Interviewer: Let's begin with the target, the Doc toxin (death on curing protein) from a Campylobacterota bacterium, and a starting nanobody of 121 residues. Both are numbered sequentially along the chain shown.

Target sequence: MNKIIFSKNATDALLSQASYIYQLTLDVNKADIYLDEMEDYIRNTLRIYPNIGRPAPELGLNIRKLVYKRYSILYRIENIQIEILSIYRENLPNI
Starting nanobody: QVQLQESGGGLVQAGGSLRLSCTYSGQIFGISAIGWFRQAPGKERETVATISMSDGSTQYADAVKGRFTISRDNAKDTVYLEMNSLKPEDTAVYYCASITRPRRGTEYDNWGQGTQVTVSS

A model of the two together, with the target as the first chain:
Amino acid sequence: MNKIIFSKNATDALLSQASYIYQLTLDVNKADIYLDEMEDYIRNTLRIYPNIGRPAPELGLNIRKLVYKRYSILYRIENIQIEILSIYRENLPNI
Amino acid sequence: QVQLQESGGGLVQAGGSLRLSCTYSGQIFGISAIGWFRQAPGKERETVATISMSDGSTQYADAVKGRFTISRDNAKDTVYLEMNSLKPEDTAVYYCASITRPRRGTEYDNWGQGTQVTVSS
Repeated sequence: MNKIIFSKNATDALLSQASYIYQLTLDVNKADIYLDEMEDYIRNTLRIYPNIGRPAPELGLNIRKLVYKRYSILYRIENIQIEILSIYRENLPNI
Repeated sequence: QVQLQESGGGLVQAGGSLRLSCTYSGQIFGISAIGWFRQAPGKERETVATISMSDGSTQYADAVKGRFTISRDNAKDTVYLEMNSLKPEDTAVYYCASITRPRRGTEYDNWGQGTQVTVSS
């Protein structure tokens, strides 16, 4: 069973996006739902299908890219560990 | 970092009611769940009730089912434990605690200072 670990960069990205959602909607529930949906999707998908993301050899050995909704999730598989390296939004200007 | 502060403890007669508050502040989106725990003198700390911050699902210890209700007030950044039909065996220091996001399991990793609840006969 692969252990899934979120890097500091990935954690910061999740929380920043949650704060952005709150600022746009003024609804803490929407921000909380985003966080749980993203974490649950990543954990449930990669636990069952660790190789589902496209290989991203340009970024390094064992790095893969998984797309969910409009988010790109970069992760690395090493032995029994999956590390979530980055989460960023596709097709959206930086705010 | 999330900070937790309990309030609402005190002395109450058996059969009475009390509402505990757990106010959270700081990076509030970093909380996956909040729970209430209690520890009586000479006993191990035990889970009382928990609530998921996203879907509101709850769990209760058998000893408090039907008597205690955990709930969240988003407007006040507060989780409540409503305690009814209190018994002397409910006497304990009550703590609120939270699970940090992203979760590293189900461990509660951030704890408040506690509030005393004393139920007299």

How does the starting design sit?

Designer: Mostly against the target's helices, with its three CDR loops. In CDR1, Phe29 nestles among the target's Ala18, Ser19, Tyr22, Val28 and Ala31, while Gln27 rests on Leu15. In CDR2, Ser54 hydrogen-bonds to Asp36. In CDR3, Arg101 forms salt bridges with Asp32 and Asp36, Pro102 sits against Phe6, Thr11 and Glu39, and Arg103 pairs with Glu39 and Asp40. Framework Arg72 also reaches Asp32. All of this, poses and verdicts alike, is computed from a model's scoring of the interface; nothing has been measured.

Interviewer: The first candidate pairs glycine 30 to aspartate with proline 102 to aspartate. Is it a gain or a loss for binding?

Designer: Gly30, in CDR1, only grazes the target's Leu15; Pro102 has the contacts I just listed. Seemingly a loss, and a large one, by prediction. The model settles on no reliable pose, so there are no new contacts to read. A charged side chain probably suits the greasy surroundings of Phe6 poorly, but the two substitutions can't be separated. The parent sequence stays.

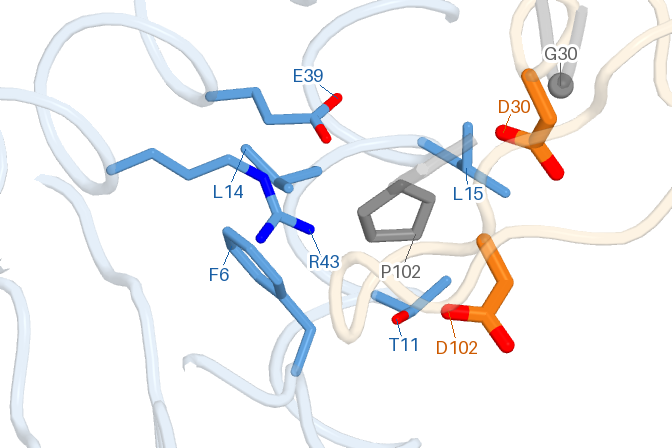
Glycine 30 to aspartate and proline 102 to aspartate, laid onto the earlier design's pose, near the target's Leu15, Phe6, Thr11 and Glu39, with the old side chains gray, the new ones orange and the target's residues blue. The close-ups each come from a single predicted structure, whose polar contacts are dashed; a bond that most other predictions lack is treated as absent in the text.

Interviewer: Next, serine 52 to arginine, in CDR2. Before it goes on the order sheet: does it hurt binding?

Designer: Ser52 does little in the parent sequence beyond brushing the target's Asp36. No, the substitution is predicted to help, plainly. Arg52 forms salt bridges with Asp36 and Asp40, and the likely reason is simple charge pairing: a positive side chain facing two acids. This becomes the parent sequence.

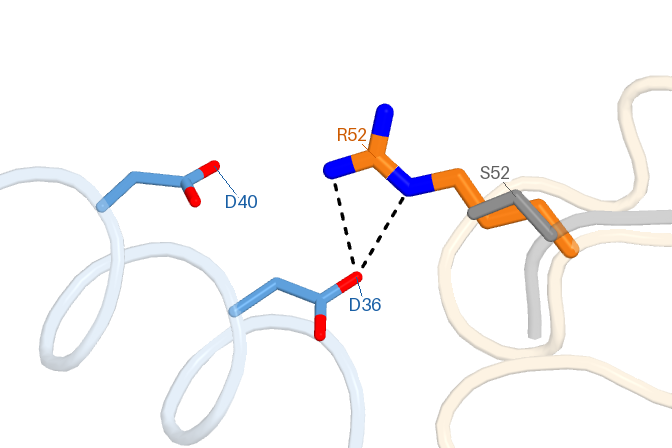
Serine 52 to arginine, beside the target's Asp36 and Asp40.

Interviewer: Now glutamine 27 to leucine together with proline 102 to arginine. Affinity-enhancing, reducing or neutral?

Designer: Gln27 rests on the target's Leu15, and Pro102 on Phe6, Thr11 and Glu39. Affinity-reducing, the model predicts, and strongly so. Again it offers no dependable pose. Arginine could in principle pair with Glu39, so a charge next to Phe6 may be the larger problem, though leucine 27 could share the blame. The parent sequence is unchanged.

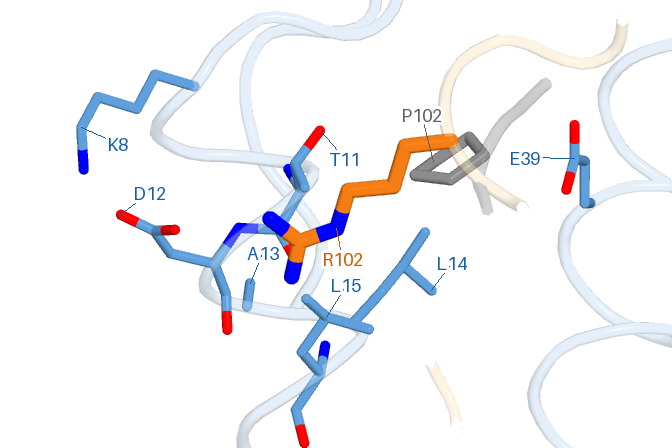
Proline 102 to arginine, laid onto the earlier design's pose, near the target's Thr11, Leu14 and Glu39.

Interviewer: Then aspartate 55 to glycine, in CDR2, with proline 102 to phenylalanine. Does this variant gain or lose affinity?

Designer: Asp55 has no steady contact with the target; Pro102 is still on Phe6, Thr11 and Glu39. It gains affinity, plainly, in the prediction. Phe102 now lies against Phe6, Leu14, Leu35 and Glu39, and Gly55 makes a hydrogen bond to Asn29 through its backbone. There are costs: Gln27 lets go of Leu15, and Arg103 loses its backbone hydrogen bond to Glu39. An aromatic ring among greasy residues probably helps, but the pair shares the credit. Both substitutions join the parent sequence.

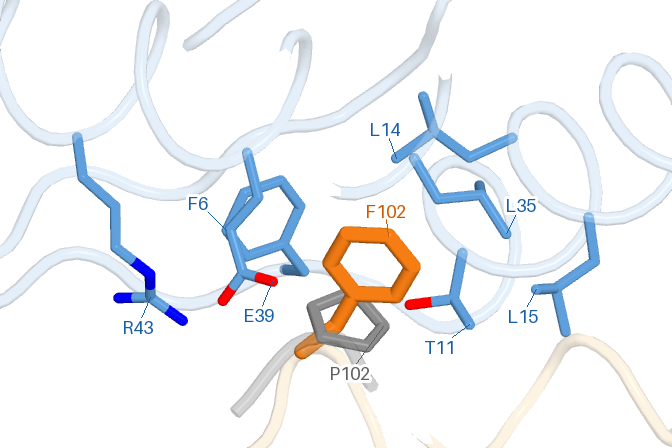
Proline 102 to phenylalanine, among the target's Phe6, Leu14, Leu35 and Glu39.

Interviewer: Methionine 53 to valine, also in CDR2. How does it alter the interaction?

Designer: Met53 lies at the edge, only lightly touching the target's Asn29 and Asp32. The interaction is diminished, by prediction, though not drastically. Val53 keeps the same light touch, so its own contacts don't explain the result. The losses are next door: Arg52 drops its salt bridge with Asp36, and Gly55 its hydrogen bond to Asn29. Perhaps the smaller side chain supports the loop less well. The parent sequence stands.

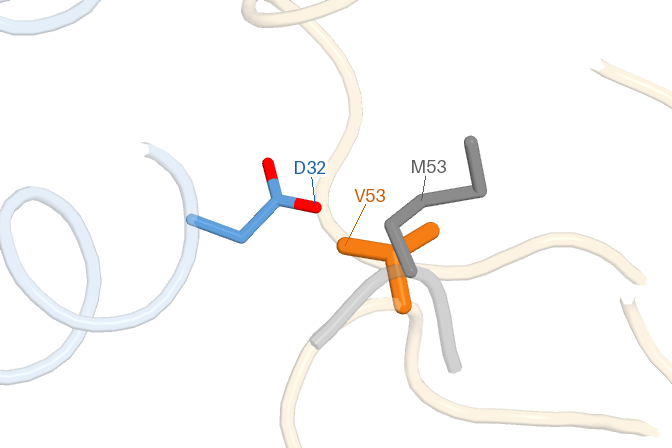
Methionine 53 to valine, near the target's Asp32.

Interviewer: Phenylalanine 29 to glutamate, plus arginine 101 to leucine. Gain or loss?

Designer: Phe29 fills the patch of Ala18, Ser19, Tyr22, Val28, Ala31 and Asp32 on the target. Arg101 forms salt bridges with Asp32 and Asp36 and leans on Leu35. Seemingly a loss, and a large one, as modelled, with no trustworthy pose. One substitution puts an acid into a mostly greasy patch near Asp32; the other removes a positive charge facing two acids. Either could plausibly do harm, and nothing here separates them. The parent sequence is kept.

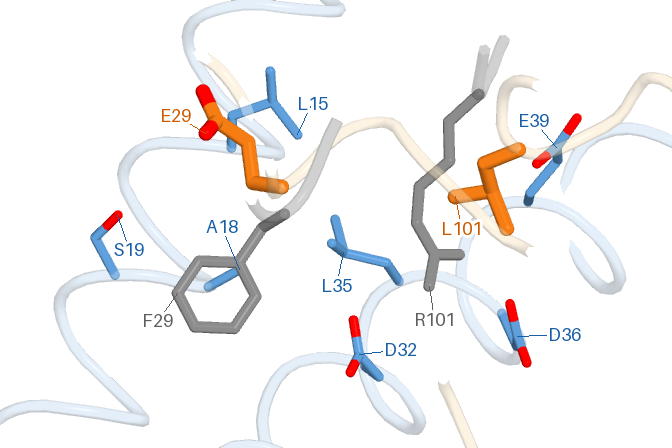
Phenylalanine 29 to glutamate and arginine 101 to leucine, laid onto the earlier design's pose, near the target's Ala18, Ser19, Asp32, Leu35 and Asp36.

Interviewer: Methionine 53 to leucine, with threonine 100 to arginine in CDR3. Does that hurt binding?

Designer: Met53 has its light touch on the target's Asn29 and Asp32; Thr100 has no steady contact. Yes, binding is predicted to suffer, plainly. Leu53 touches the same two residues and Arg100 finds no partner. The one recorded change is that Gly55 again loses its hydrogen bond to Asn29, which may be part of the reason. The parent sequence remains.

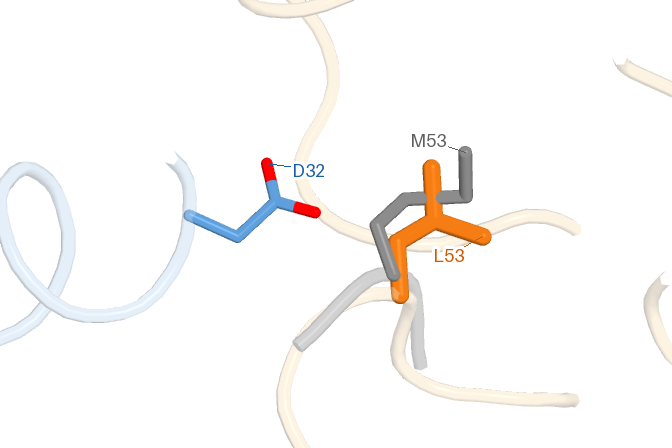
Methionine 53 to leucine, near the target's Asp32.

Interviewer: Categorise phenylalanine 29 to valine combined with phenylalanine 102 to proline.

Designer: These are the two aromatic anchors, Phe29 on the Ala18 to Asp32 patch and Phe102 on the target's Phe6, Leu14, Leu35 and Glu39. Affinity-reducing, by a wide margin, the model expects. Val29 keeps Ala18, Ser19 and Tyr22 but loses Val28, Ala31 and Asp32; Pro102 returns to Phe6, Thr11 and Glu39. Arg52 and Arg101 pick up new salt bridges, with Asp40 and Glu39, yet these don't rescue it. Lost aromatic bulk is the likely reason, with the shares unknown. The parent sequence holds.

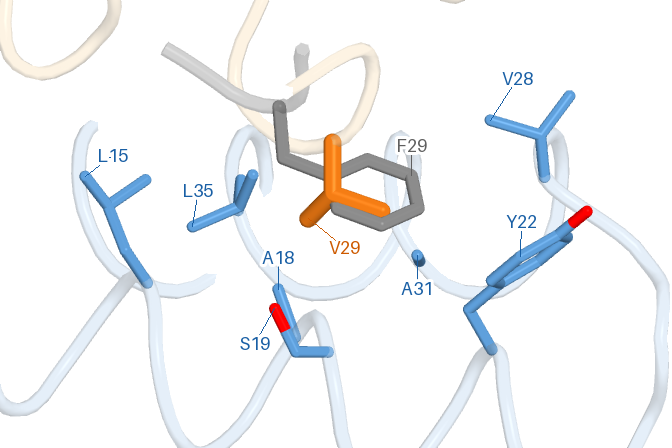
Phenylalanine 29 to valine, near the target's Ala18, Ser19, Tyr22, Val28 and Ala31.

Interviewer: Methionine 53 to asparagine, on its own. Gain or loss of affinity?

Designer: The starting point is the same marginal contact with the target's Asn29 and Asp32. It loses affinity, heavily, in the prediction. Asn53 still skims both residues, and Gly55 once more gives up its hydrogen bond to Asn29. Swapping a greasy side chain for a polar one may unsettle the loop, but the contacts don't account for so large a drop. The parent sequence is retained.

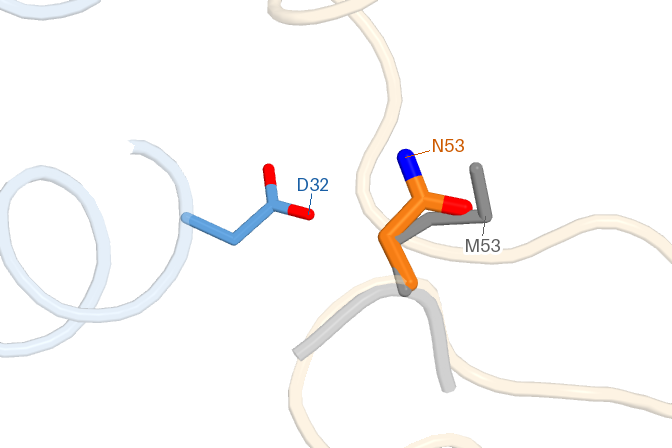
Methionine 53 to asparagine, near the target's Asp32.

Interviewer: Phenylalanine 102 to asparagine, also alone. How does it change the interaction?

Designer: Phe102 rests on the target's Phe6, Leu14, Leu35 and Glu39. The interaction is greatly diminished, according to the model, which no longer finds a convincing pose. With no other substitution present, the drop belongs to this position: a small polar side chain probably can't replace an aromatic one among greasy residues. The parent sequence stays.

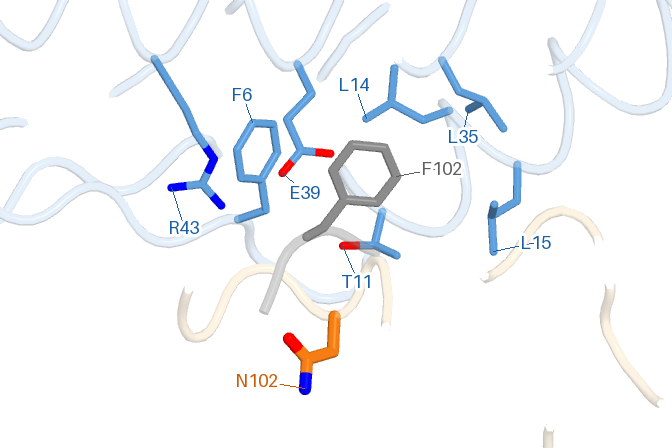
Phenylalanine 102 to asparagine, near the target's Phe6, Leu14, Leu35 and Glu39.

Interviewer: Phenylalanine 29 to tyrosine, with glycine 55 to serine. A gain or a loss?

Designer: Phe29 covers its usual patch on the target, and Gly55 holds Asn29 through its backbone. Seemingly a loss, again a large one, as computed. Tyr29 keeps every neighbour except Asp32, while Ser55 has no steady contact. The added polar hydroxyl and the missing hydrogen bond are both candidate reasons, and the pair can't be split. The parent sequence is unchanged.

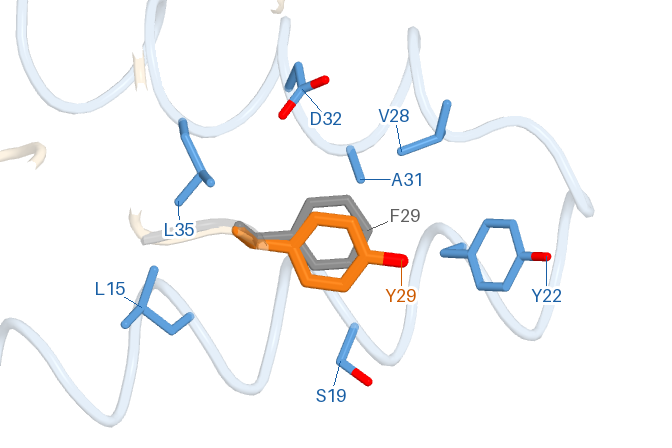
Phenylalanine 29 to tyrosine, near the target's Ser19, Tyr22, Val28, Ala31 and Asp32.

Interviewer: Serine 54 to threonine, and glycine 105 to tryptophan in CDR3. Does this hurt binding?

Designer: Ser54 touches the target's Asp32 and Ile33 and hydrogen-bonds to Asp36; Gly105 has no steady contact. No, it is predicted to help, plainly. Thr54 keeps Ile33 and Asp36, and its side chain adds a hydrogen bond to the backbone of Asp32. Phe102 gains a backbone hydrogen bond to Glu39. Trp105 makes no steady contact itself. Threonine retains the hydroxyl and adds a little greasy bulk, which may suit this spot, but tryptophan's share is unknown. Both enter the parent sequence.

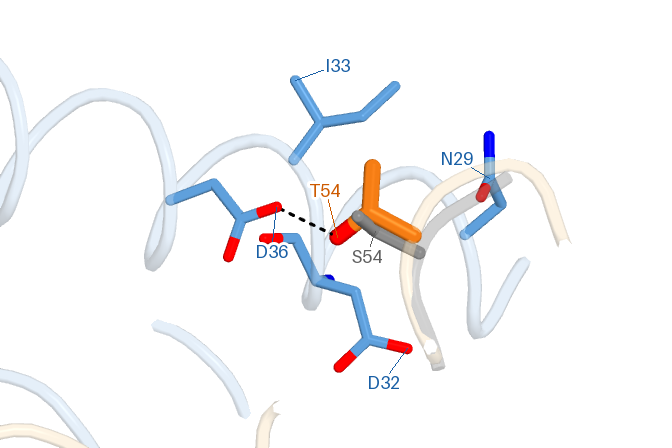
Serine 54 to threonine, near the target's Asp32, Ile33 and Asp36.

Interviewer: Categorise phenylalanine 29 to proline, by itself.

Designer: Phe29 sits on the target's Ala18, Ser19, Tyr22, Val28 and Ala31. Affinity-reducing, severely, by prediction, and the pose is no longer reliable. Proline has no aromatic ring to cover that patch, the probable reason, and here position 29 alone is responsible. The parent sequence stands.

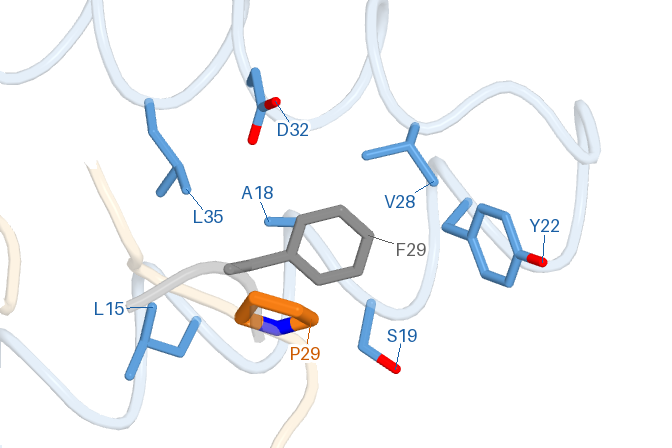
Phenylalanine 29 to proline, near the target's Ala18, Ser19, Tyr22 and Val28.

Interviewer: Threonine 54 to isoleucine, with phenylalanine 102 to tryptophan. Does it gain or lose?

Designer: Thr54 hydrogen-bonds to the target's Asp36 and to the backbone of Asp32; Phe102 holds Phe6, Leu14, Leu35 and Glu39. It loses affinity, by a large margin, in the model, without a usable pose. Isoleucine has no hydroxyl for those hydrogen bonds, and tryptophan is bulkier than phenylalanine. Either might matter. The parent sequence is kept.

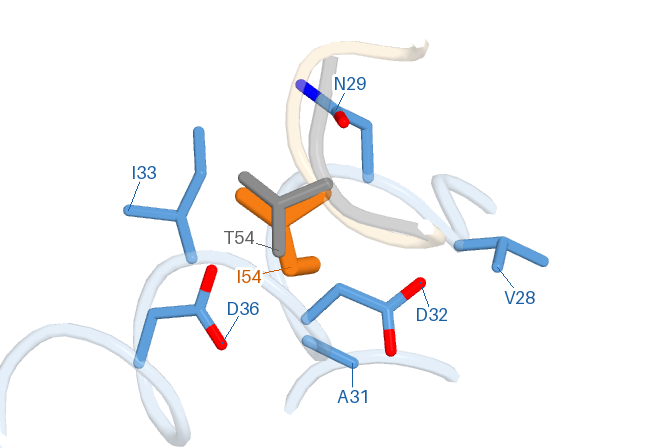
Threonine 54 to isoleucine, laid onto the earlier design's pose, near the target's Asp32, Ile33 and Asp36.

Interviewer: Phenylalanine 29 to aspartate, and phenylalanine 102 to tyrosine. What happens to the interaction?

Designer: Both anchors are in their usual places on the target. The interaction is expected to be much diminished, and no firm pose emerges. An acid at 29 probably fits badly among greasy residues, so this says little about tyrosine at 102. The parent sequence remains.

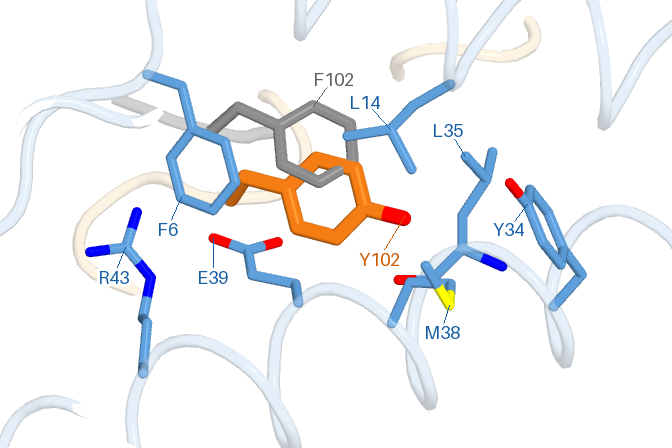
Phenylalanine 102 to tyrosine, laid onto the earlier design's pose, near the target's Phe6, Leu14, Leu35 and Glu39.

Interviewer: Threonine 54 to glycine, with arginine 103 to leucine. Gain or loss?

Designer: Thr54 has its two hydrogen bonds and Ile33; Arg103 now holds the target's Arg43 through its backbone alone. Seemingly a loss, a plain one, by prediction. Leu103 keeps that backbone hydrogen bond, while Gly54, lacking a side chain, keeps only faint contacts. Phe29 also loses Val28, and Gly55 loses Asn29. New contacts, including Trp105 on Glu39, don't compensate. The missing hydroxyl is a plausible reason, though leucine 103 isn't cleared. The parent sequence holds.

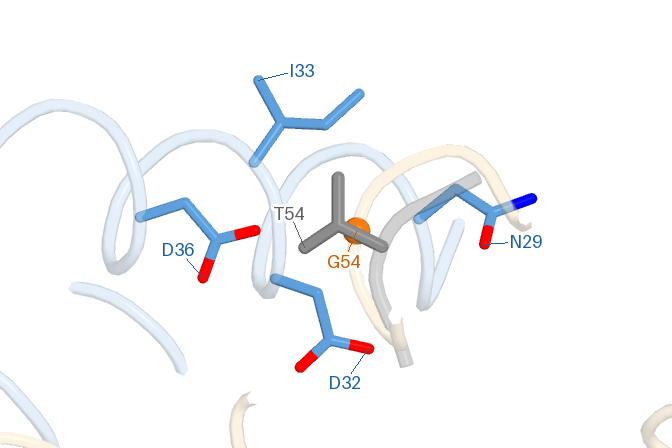
Threonine 54 to glycine, near the target's Asn29, Asp32, Ile33 and Asp36.

Interviewer: Isoleucine 31 to valine, in CDR1, with phenylalanine 102 to leucine. Does it hurt binding?

Designer: Ile31 just reaches the target's Asp32; Phe102 has its greasy contacts and the backbone hydrogen bond to Glu39. Yes, binding is predicted to suffer badly. Val31 has no steady contact. Leu102 still meets Phe6, Leu14 and Glu39 and adds Thr11, but loses Leu35 and the backbone hydrogen bond. Leucine is greasy but not aromatic, which may be the point, though valine came along too. The parent sequence is unchanged.

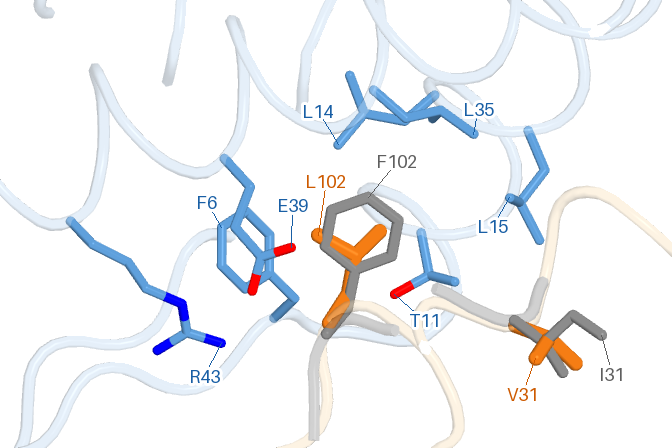
Isoleucine 31 to valine and phenylalanine 102 to leucine, near the target's Phe6, Leu14, Leu35 and Glu39.

Interviewer: So which design stands at the end?

Designer: The one carrying arginine 52, threonine 54, glycine 55, phenylalanine 102 and tryptophan 105. It is predicted to be far better than the start, with a confident modelled interface.

Final design: QVQLQESGGGLVQAGGSLRLSCTYSGQIFGISAIGWFRQAPGKERETVATIRMTGGSTQYADAVKGRFTISRDNAKDTVYLEMNSLKPEDTAVYYCASITRFRRWTEYDNWGQGTQVTVSS

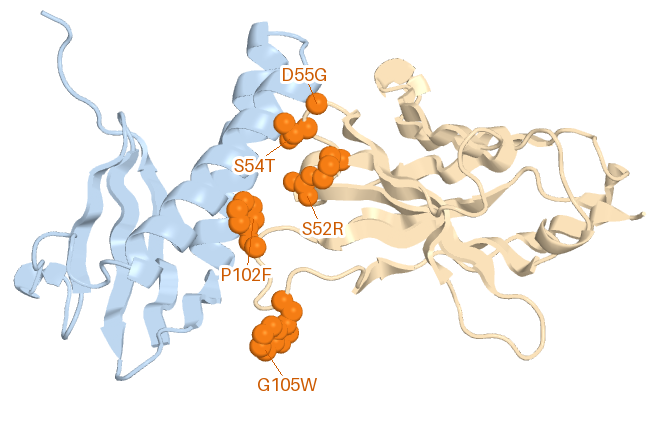
The whole final complex, with the target pale blue, the binder pale orange and the side chains that differ from the start shown as orange spheres.

Interviewer: What does this target want from a binder?

Designer: The predictions favor two aromatic anchors and a set of positive charges. Position 29 wants phenylalanine on the Ala18 to Ala31 patch: proline fails alone, and valine, tyrosine and the acids fail in company. Position 102 wants phenylalanine against Phe6, Leu14 and Leu35: asparagine fails alone, while leucine, tryptophan and tyrosine were only seen alongside other substitutions.

Around the target's Asp32, Asp36 and Asp40, positive side chains fit. Arginine 52 is the clearest case, having been tested alone; arginines 72 and 101 make similar salt bridges, though 72 was never varied and 101 only in a pair. Position 54 seems to want a small side chain with a hydroxyl, threonine for preference, and glycine 55 a free backbone near Asn29, both with the doubt that paired substitutions leave. Methionine 53 is best left alone, even though its contacts don't say why.

Avoid charged or small polar side chains at the two anchors, and don't expect new salt bridges to make up for a lost aromatic. Arg104, close to the target's Lys3, is a like-charge neighbour that remains untested.